The starting design was a nanobody modelled against a bacterial toxin-antitoxin system protein of the TumE family. Its CDR2 and CDR3 loops gathered around a target tryptophan and paired with neighbouring backbone, while CDR1 and part of CDR3 lay against a helix. All structures and binding changes were computed, and none was confirmed by measurement.

Target sequence: MLILKLLSDADFIVSYEVHDYRQWDRGFYYNIRIVFIDSSMLIAREYIDEPQRDYSFHWQNSDNKLLKRWDNAPHYRELMTFPYHMHMESWVIESMVVSLEDVLTQIEGILKDKKS

Starting nanobody, numbered sequentially along the chain: QVQLVESGGGSVQAGGSLRLSCAASGSTVSNLIMGWFRQAPGKEREGVAALDAGARSKYYADSVKGRFTVSLDNAKNTVYLQMNSLKPEDTALYYCAAAYYFTDRPRDPEGYDYWGQGTQVTVSA

Computed backbone of the complex, before any changes:
Amino acid sequence: MLILKLLSDADFIVSYEVHDYRQWDRGFYYNIRIVFIDSSMLIAREYIDEPQRDYSFHWQNSDNKLLKRWDNAPHYRELMTFPYHMHMESWVIESMVVSLEDVLTQIEGILKDKKS
Amino acid sequence: QVQLVESGGGSVQAGGSLRLSCAASGSTVSNLIMGWFRQAPGKEREGVAALDAGARSKYYADSVKGRFTVSLDNAKNTVYLQMNSLKPEDTALYYCAAAYYFTDRPRDPEGYDYWGQGTQVTVSA
């Protein structure tokens, strides 16, 4: 799994835990928790069952407050009656797809900027 | 610290175009959520557009949709607001704003931590 190699090689990541990983002919699912050098955490979920792709990347600080979220499955959260569903209606996702690697690159950049 | 400097404001007649620039220093614009706000005399500051390059997401207020476009130039570390089909009601002081972290309401100034000085846009009938 190329994601685990990416996590192991990153110097801004302290640890990670694979909570779930499944693979089948048309796709995969993972749920990974990643802890960064500032004690913040990313909860990363991705589900692929071709052609469908859903992802949810939730970055929170050490007090469990949301720092940033990247996801494309707003209907899923409506069923959970979460107080954030209104915010998804404000932002429009352009035609580009966000990967876990993109998210980790952004988090690395933010962590380095705030240290400077 | 993140510092933001707006430019490109000026006077135009209705139907004209202007492009505002927001040059950032102290951070890379792709690591930021960038917002454009405006404030007319006697009015509250309102969000008109926003760009979260990392989340590949944009926001436009209904009053400017189809007329305004936000974009980014990584090489110049600059965010632009292209304003077309300008109307007298677009007259305002325009501000660039930035945050590292998520905001539920991209139009809400309280979600942004860094602010430019503003650039004046005046649209005459």

The first candidate changed Asp52 to Glu and Tyr101 to Arg. Binder Asp52 had formed a salt bridge with target Lys68 and rested on Trp91, while Tyr101 had packed against target Trp59, Leu67 and Lys114. The variant was predicted to engage the target far less tightly than the starting design, which remained the incumbent (the best so far). No reliable pose emerged. A longer acid may have fitted poorly, or arginine may have disfavoured the largely hydrophobic patch.

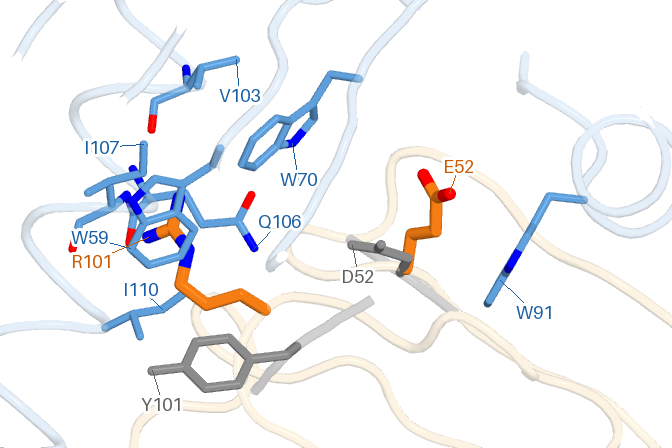
Tyr101 to Arg and Asp52 to Glu, laid onto the earlier pose near target Trp59, Trp70 and Trp91, with old side chains gray, new ones orange and target residues blue. Only one of the repeated predictions is pictured each time, with dashes for its possible hydrogen bonds; only those that persist from model to model count as bonds in the text.

Ile33 to Arg was paired with Phe102 to Gly. Binder Ile33 had touched target Trp91, and Phe102 had packed on target Leu66 and Lys68 while hydrogen bonding to Leu67, backbone to backbone. Predicted affinity went up, and both substitutions were carried forward. Arg33 still lay on Trp91, and Gly102 kept only the backbone bond. The phenyl ring thus seemed dispensable, although the contacts did not explain the gain.

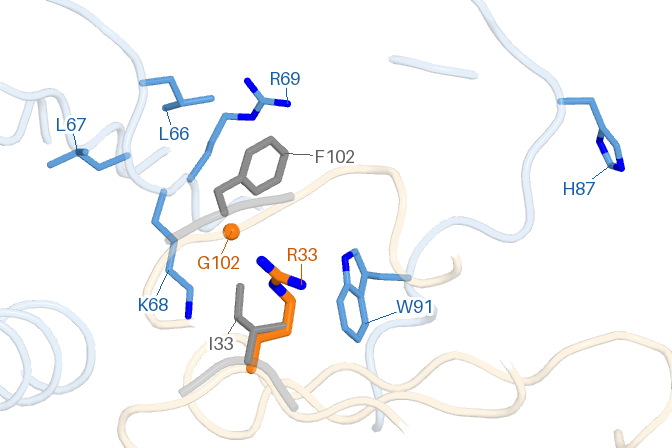
Phe102 to Gly and Ile33 to Arg, with target Leu66, Leu67, Lys68 and Trp91.

Another candidate changed Asp52 to Thr and Pro106 to Arg. Both original residues had packed on target Trp91, with Asp52 also pairing with target Lys68. Against the incumbent, it ranked far lower for predicted binding and could not be placed with confidence. Loss of the negative charge, or a long cation replacing a compact ring, could have been responsible.

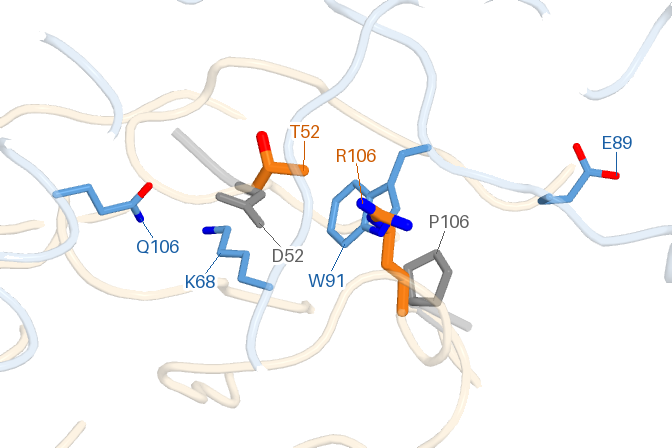
Pro106 to Arg and Asp52 to Thr, laid onto the earlier pose near target Lys68, Glu89 and Trp91.

Tyr101 to Ala was combined with Asp104 to His. Binder Tyr101 had covered target Trp59, Leu67 and Lys114, whereas Asp104 had only grazed target Met88 and Ser90. The model estimated greatly diminished binding. The pose shifted, Ala101 reached only Leu67, and His104 found no steady partner. New contacts with target Leu66 and Glu89 apparently could not compensate for the missing ring or the altered charge.

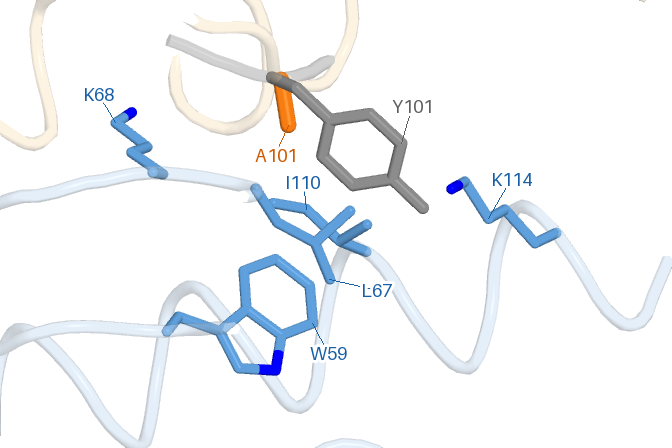
Tyr101 to Ala, with target Trp59, Leu67 and Lys114.

Ala53 to Pro and Arg107 to Lys altered a binder residue with no stable contact and one that brushed target Glu89. This binder was predicted to engage the target more tightly than the incumbent and replaced it. Neither new residue held a steady contact, but binder Asp104 gained a salt bridge with target Arg69. The benefit may have been indirect, through proline stiffening CDR2 or a small adjustment of CDR3.

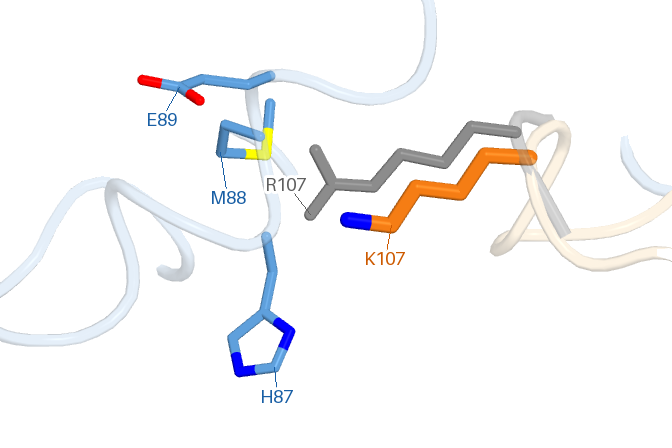
Arg107 to Lys, with target His87, Met88 and Glu89.

The next candidate carried Gly54 to Gln, Tyr100 to Trp and Tyr101 to Met. The Gly54 backbone had hydrogen bonded to target Trp70, Tyr100 had lain on target Ile110, Asp113 and Lys114, and Tyr101 on target Trp59 and Leu67. Computed affinity fell sharply, and no dependable pose was found. Added bulk at 54 or 100 and loss of the ring at 101 were all plausible causes.

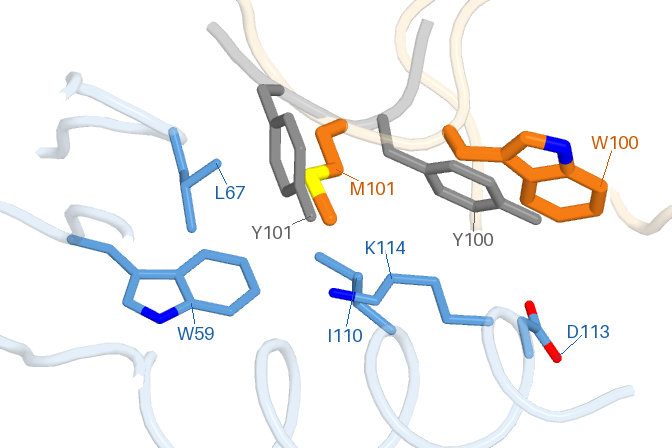
Tyr101 to Met and Tyr100 to Trp, with target Trp59, Leu67, Ile110, Asp113 and Lys114.

Arg33 to Phe and Pro106 to Ile replaced binder residues that both packed on target Trp91. The variant ranked far below the incumbent for predicted binding. Ile106 still reached Trp91, but Phe33, Ala50 and Asp52 did not, and binder Arg56 traded its backbone partner from target Glu94 to Met96. The shifted pose suggested that the site around the tryptophan accommodated these shapes poorly.

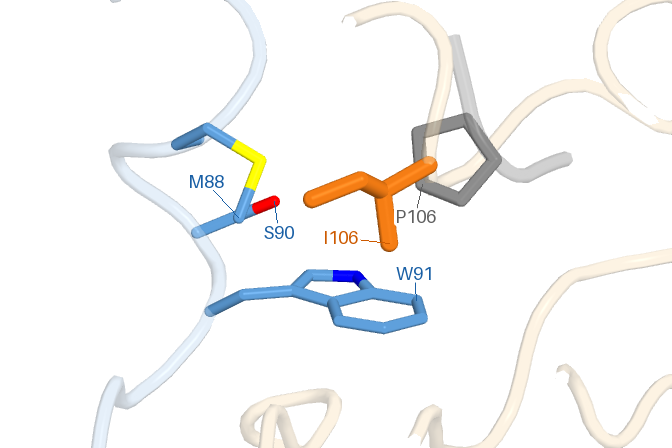
Pro106 to Ile, with target Met88, Ser90 and Trp91.

Ser27 to Asp, Thr28 to Pro and Arg56 to Ser were made together. Binder Ser27 and the Thr28 backbone had hydrogen bonded to target Asp113, while Arg56 had paired with the target Glu94 backbone and formed a salt bridge with target Asp102. The model estimated much weaker binding and gave no trustworthy pose. Each change was suspect, since aspartate brought like charge toward Asp113, proline lacks a backbone NH, and serine cannot form a salt bridge.

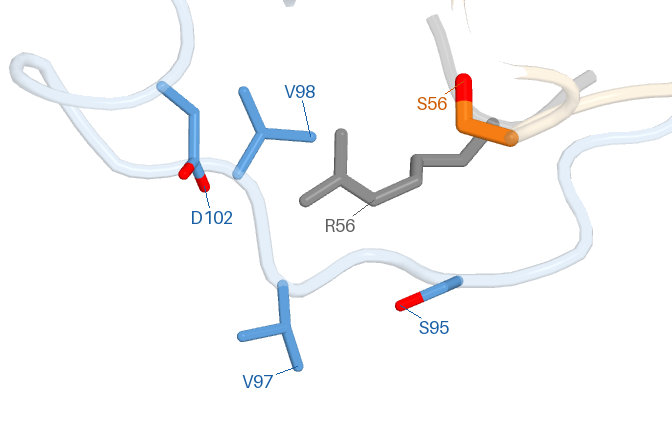
Arg56 to Ser, laid onto the earlier pose near target Ser95, Val97, Val98 and Asp102.

A further candidate changed Ser27 to Ala, Met34 to Val and Tyr59 to Phe. Binder Ser27 had hydrogen bonded to target Asp113, Met34 had no steady contact, and Tyr59 had packed on target Trp91. It was predicted to bind more tightly than the incumbent, and all three substitutions were retained. Ala27 merely skimmed Asp113 and Val34 made no stable contact, but Phe59 spread across target Glu89, Ser90 and Trp91. Dropping the hydroxyl may have let the ring settle closer, though this was not isolated.

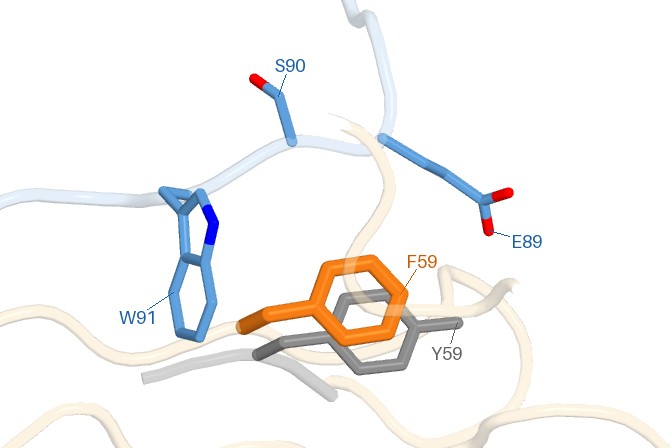
Tyr59 to Phe, with target Glu89, Ser90 and Trp91.

Ala55 to Ile accompanied Tyr100 to Ser and Tyr101 to Arg. Binder Ala55 had lightly touched target Lys68, Trp70, Ile93, Val98 and Gln106, while the tyrosines had covered the target's Ile110, Asp113 and Lys114, and its Trp59 and Leu67, respectively. Predicted affinity dropped steeply, with no settled pose. Isoleucine may have crowded an enclosed position while the other substitutions removed aromatic packing.

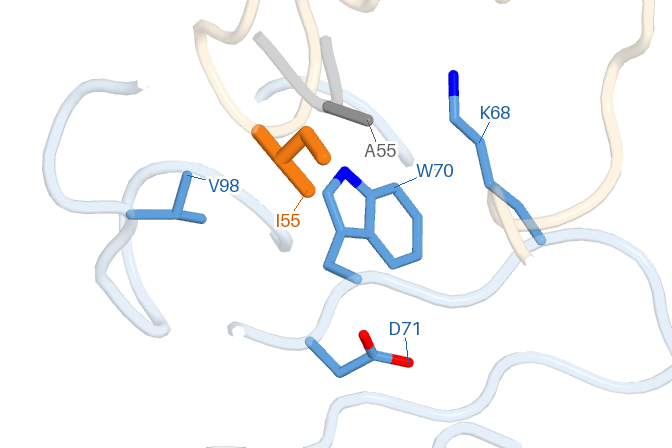
Ala55 to Ile, with target Lys68, Trp70 and Val98.

Arg33 to Tyr and Pro106 to Met revisited the binder positions flanking target Trp91. The variant ranked far lower than the incumbent for computed binding. Met106 kept the contact, but Tyr33, Ala50 and Asp52 lost it as CDR2 moved to new partners along target Glu94 to Met96. The resemblance to the Phe33 and Ile106 candidate suggested that a ring at 33, or loss of proline at 106, disturbed the same arrangement.

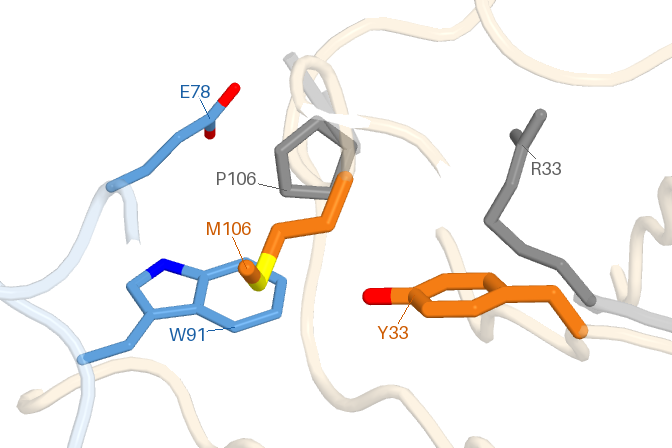
Pro106 to Met and Arg33 to Tyr, with target Glu78 and Trp91.

Ser57 to Tyr was tested with Phe59 to Leu. Binder Ser57 had rested on target Trp91, and Phe59 on target Glu89, Ser90 and Trp91. The model estimated a large loss of binding. Tyr57 lay on target Ser95 instead, Leu59 touched target Trp91 and Ile93, and binder Arg33, Ala50 and Asp52 all left the tryptophan. A small residue at 57 and a flat ring at 59 probably enclosed it better.

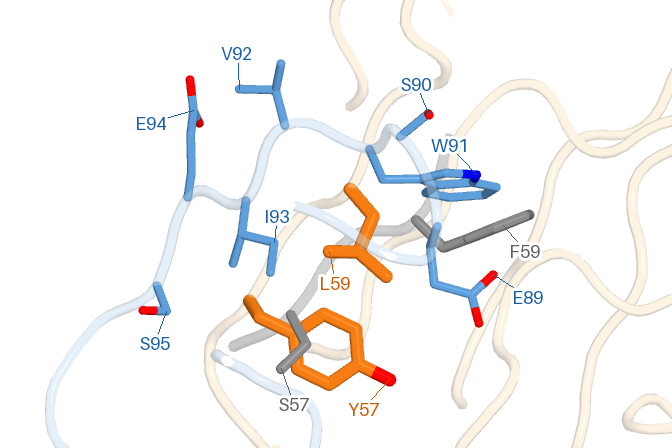
Phe59 to Leu and Ser57 to Tyr, with target Glu89, Ser90, Trp91, Ile93 and Ser95.

Ser30 to Ile and Asp104 to Tyr replaced a marginal contact with target Gln106 and the salt bridge with target Arg69, respectively. This binder was predicted to engage less tightly than the incumbent. Ile30 remained marginal, and Tyr104 only brushed target Leu66 and Arg69. The pose shifted, drawing binder Arg33, Ala50 and Asp52 off target Trp91, possibly because the salt bridge had helped hold it in place.

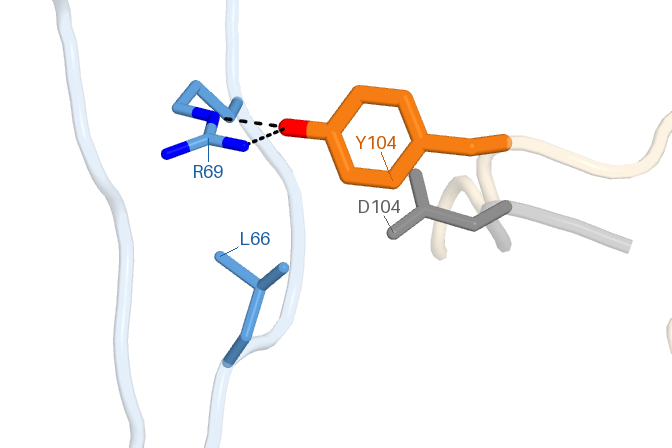
Asp104 to Tyr, with target Leu66 and Arg69.

Ala50 to Leu, Gly54 to Ala and Asp104 to Glu each lengthened a binder residue. The originals had, in order, packed on target Trp91, hydrogen bonded through the backbone to target Trp70, and paired with target Arg69. Computed affinity went down greatly. In a shifted pose, Leu50 kept Trp91 but binder Arg33 and Asp52 lost it, Ala54 met target Gln106, and Glu104 turned to target Tyr84. Keeping the charge at 104 did not preserve the salt bridge, perhaps because the extra bulk displaced the loops.

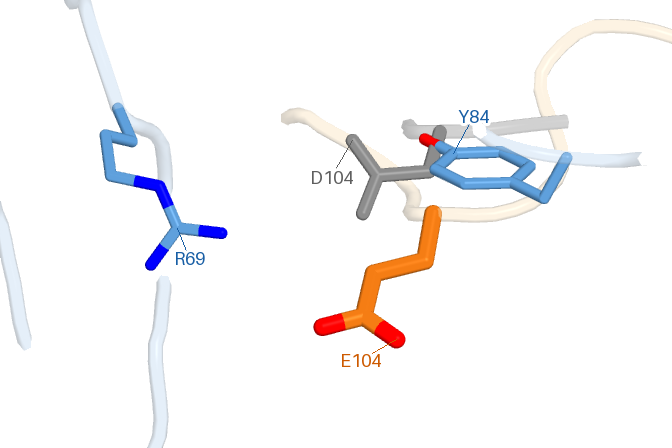
Asp104 to Glu, with target Arg69 and Tyr84.

Arg56 to Gly was combined with the reversions Arg33 to Ile and Phe59 to Tyr. Binder Arg56 had contacted target Glu94, Ser95, Val97 and Val98 and formed a salt bridge with Asp102. Arg33 had packed on target Trp91, and Phe59 on target Glu89 through Trp91. The variant ranked below the incumbent for predicted binding. Gly56 kept only the backbone bond to Glu94, Ile33 still touched Trp91, and Tyr59 lost Glu89. The missing arginine side chain at 56 was a likely contributor, although the reversions may also have mattered.

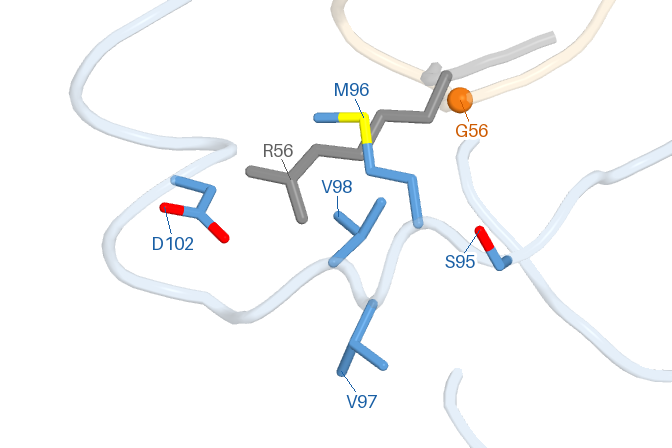
Arg56 to Gly, with target Ser95, Val97, Val98 and Asp102.

The best design therefore carried Ser27 to Ala, Ile33 to Arg, Met34 to Val, Ala53 to Pro, Tyr59 to Phe, Phe102 to Gly and Arg107 to Lys. It was predicted to bind far better than the starting design, with moderate confidence in the modelled interface.

Final nanobody: QVQLVESGGGSVQAGGSLRLSCAASGATVSNLRVGWFRQAPGKEREGVAALDPGARSKFYADSVKGRFTVSLDNAKNTVYLQMNSLKPEDTALYYCAAAYYGTDRPKDPEGYDYWGQGTQVTVSA

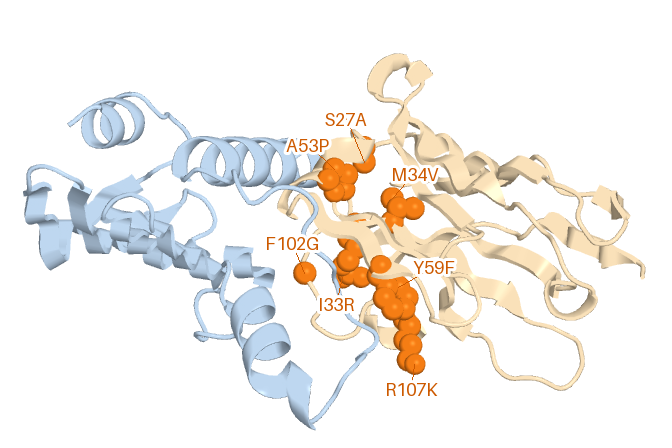
The whole final complex, with the target pale blue, the binder pale orange and side chains that differ from the start as orange spheres.

Because substitutions always came in groups, single-position preferences remained inferences. The predictions favoured a close enclosure of target Trp91, built from Arg33, small residues at 50 and 57, Asp52, an aromatic ring at 59 and Pro106. They also favoured Tyr100 against the target helix at Ile110, and Tyr101 over target Trp59 and Leu67. In the final model, binder Asp52, Arg56, Lys58, Asp104 and Lys107 met opposite charges on target Lys68, Asp102, Glu94, Arg69 and Glu89, respectively. Backbone pairing joined binder 56, 58 and 102 to target Glu94, Val92 and Leu67, with glycine sufficient at 102. The predictions argued against rings at binder position 33, added bulk at 50, 54, 55 or 57, and replacement of Asp52, Arg56, Tyr100, Tyr101, Asp104 or Pro106, even where a shifted pose offered new contacts.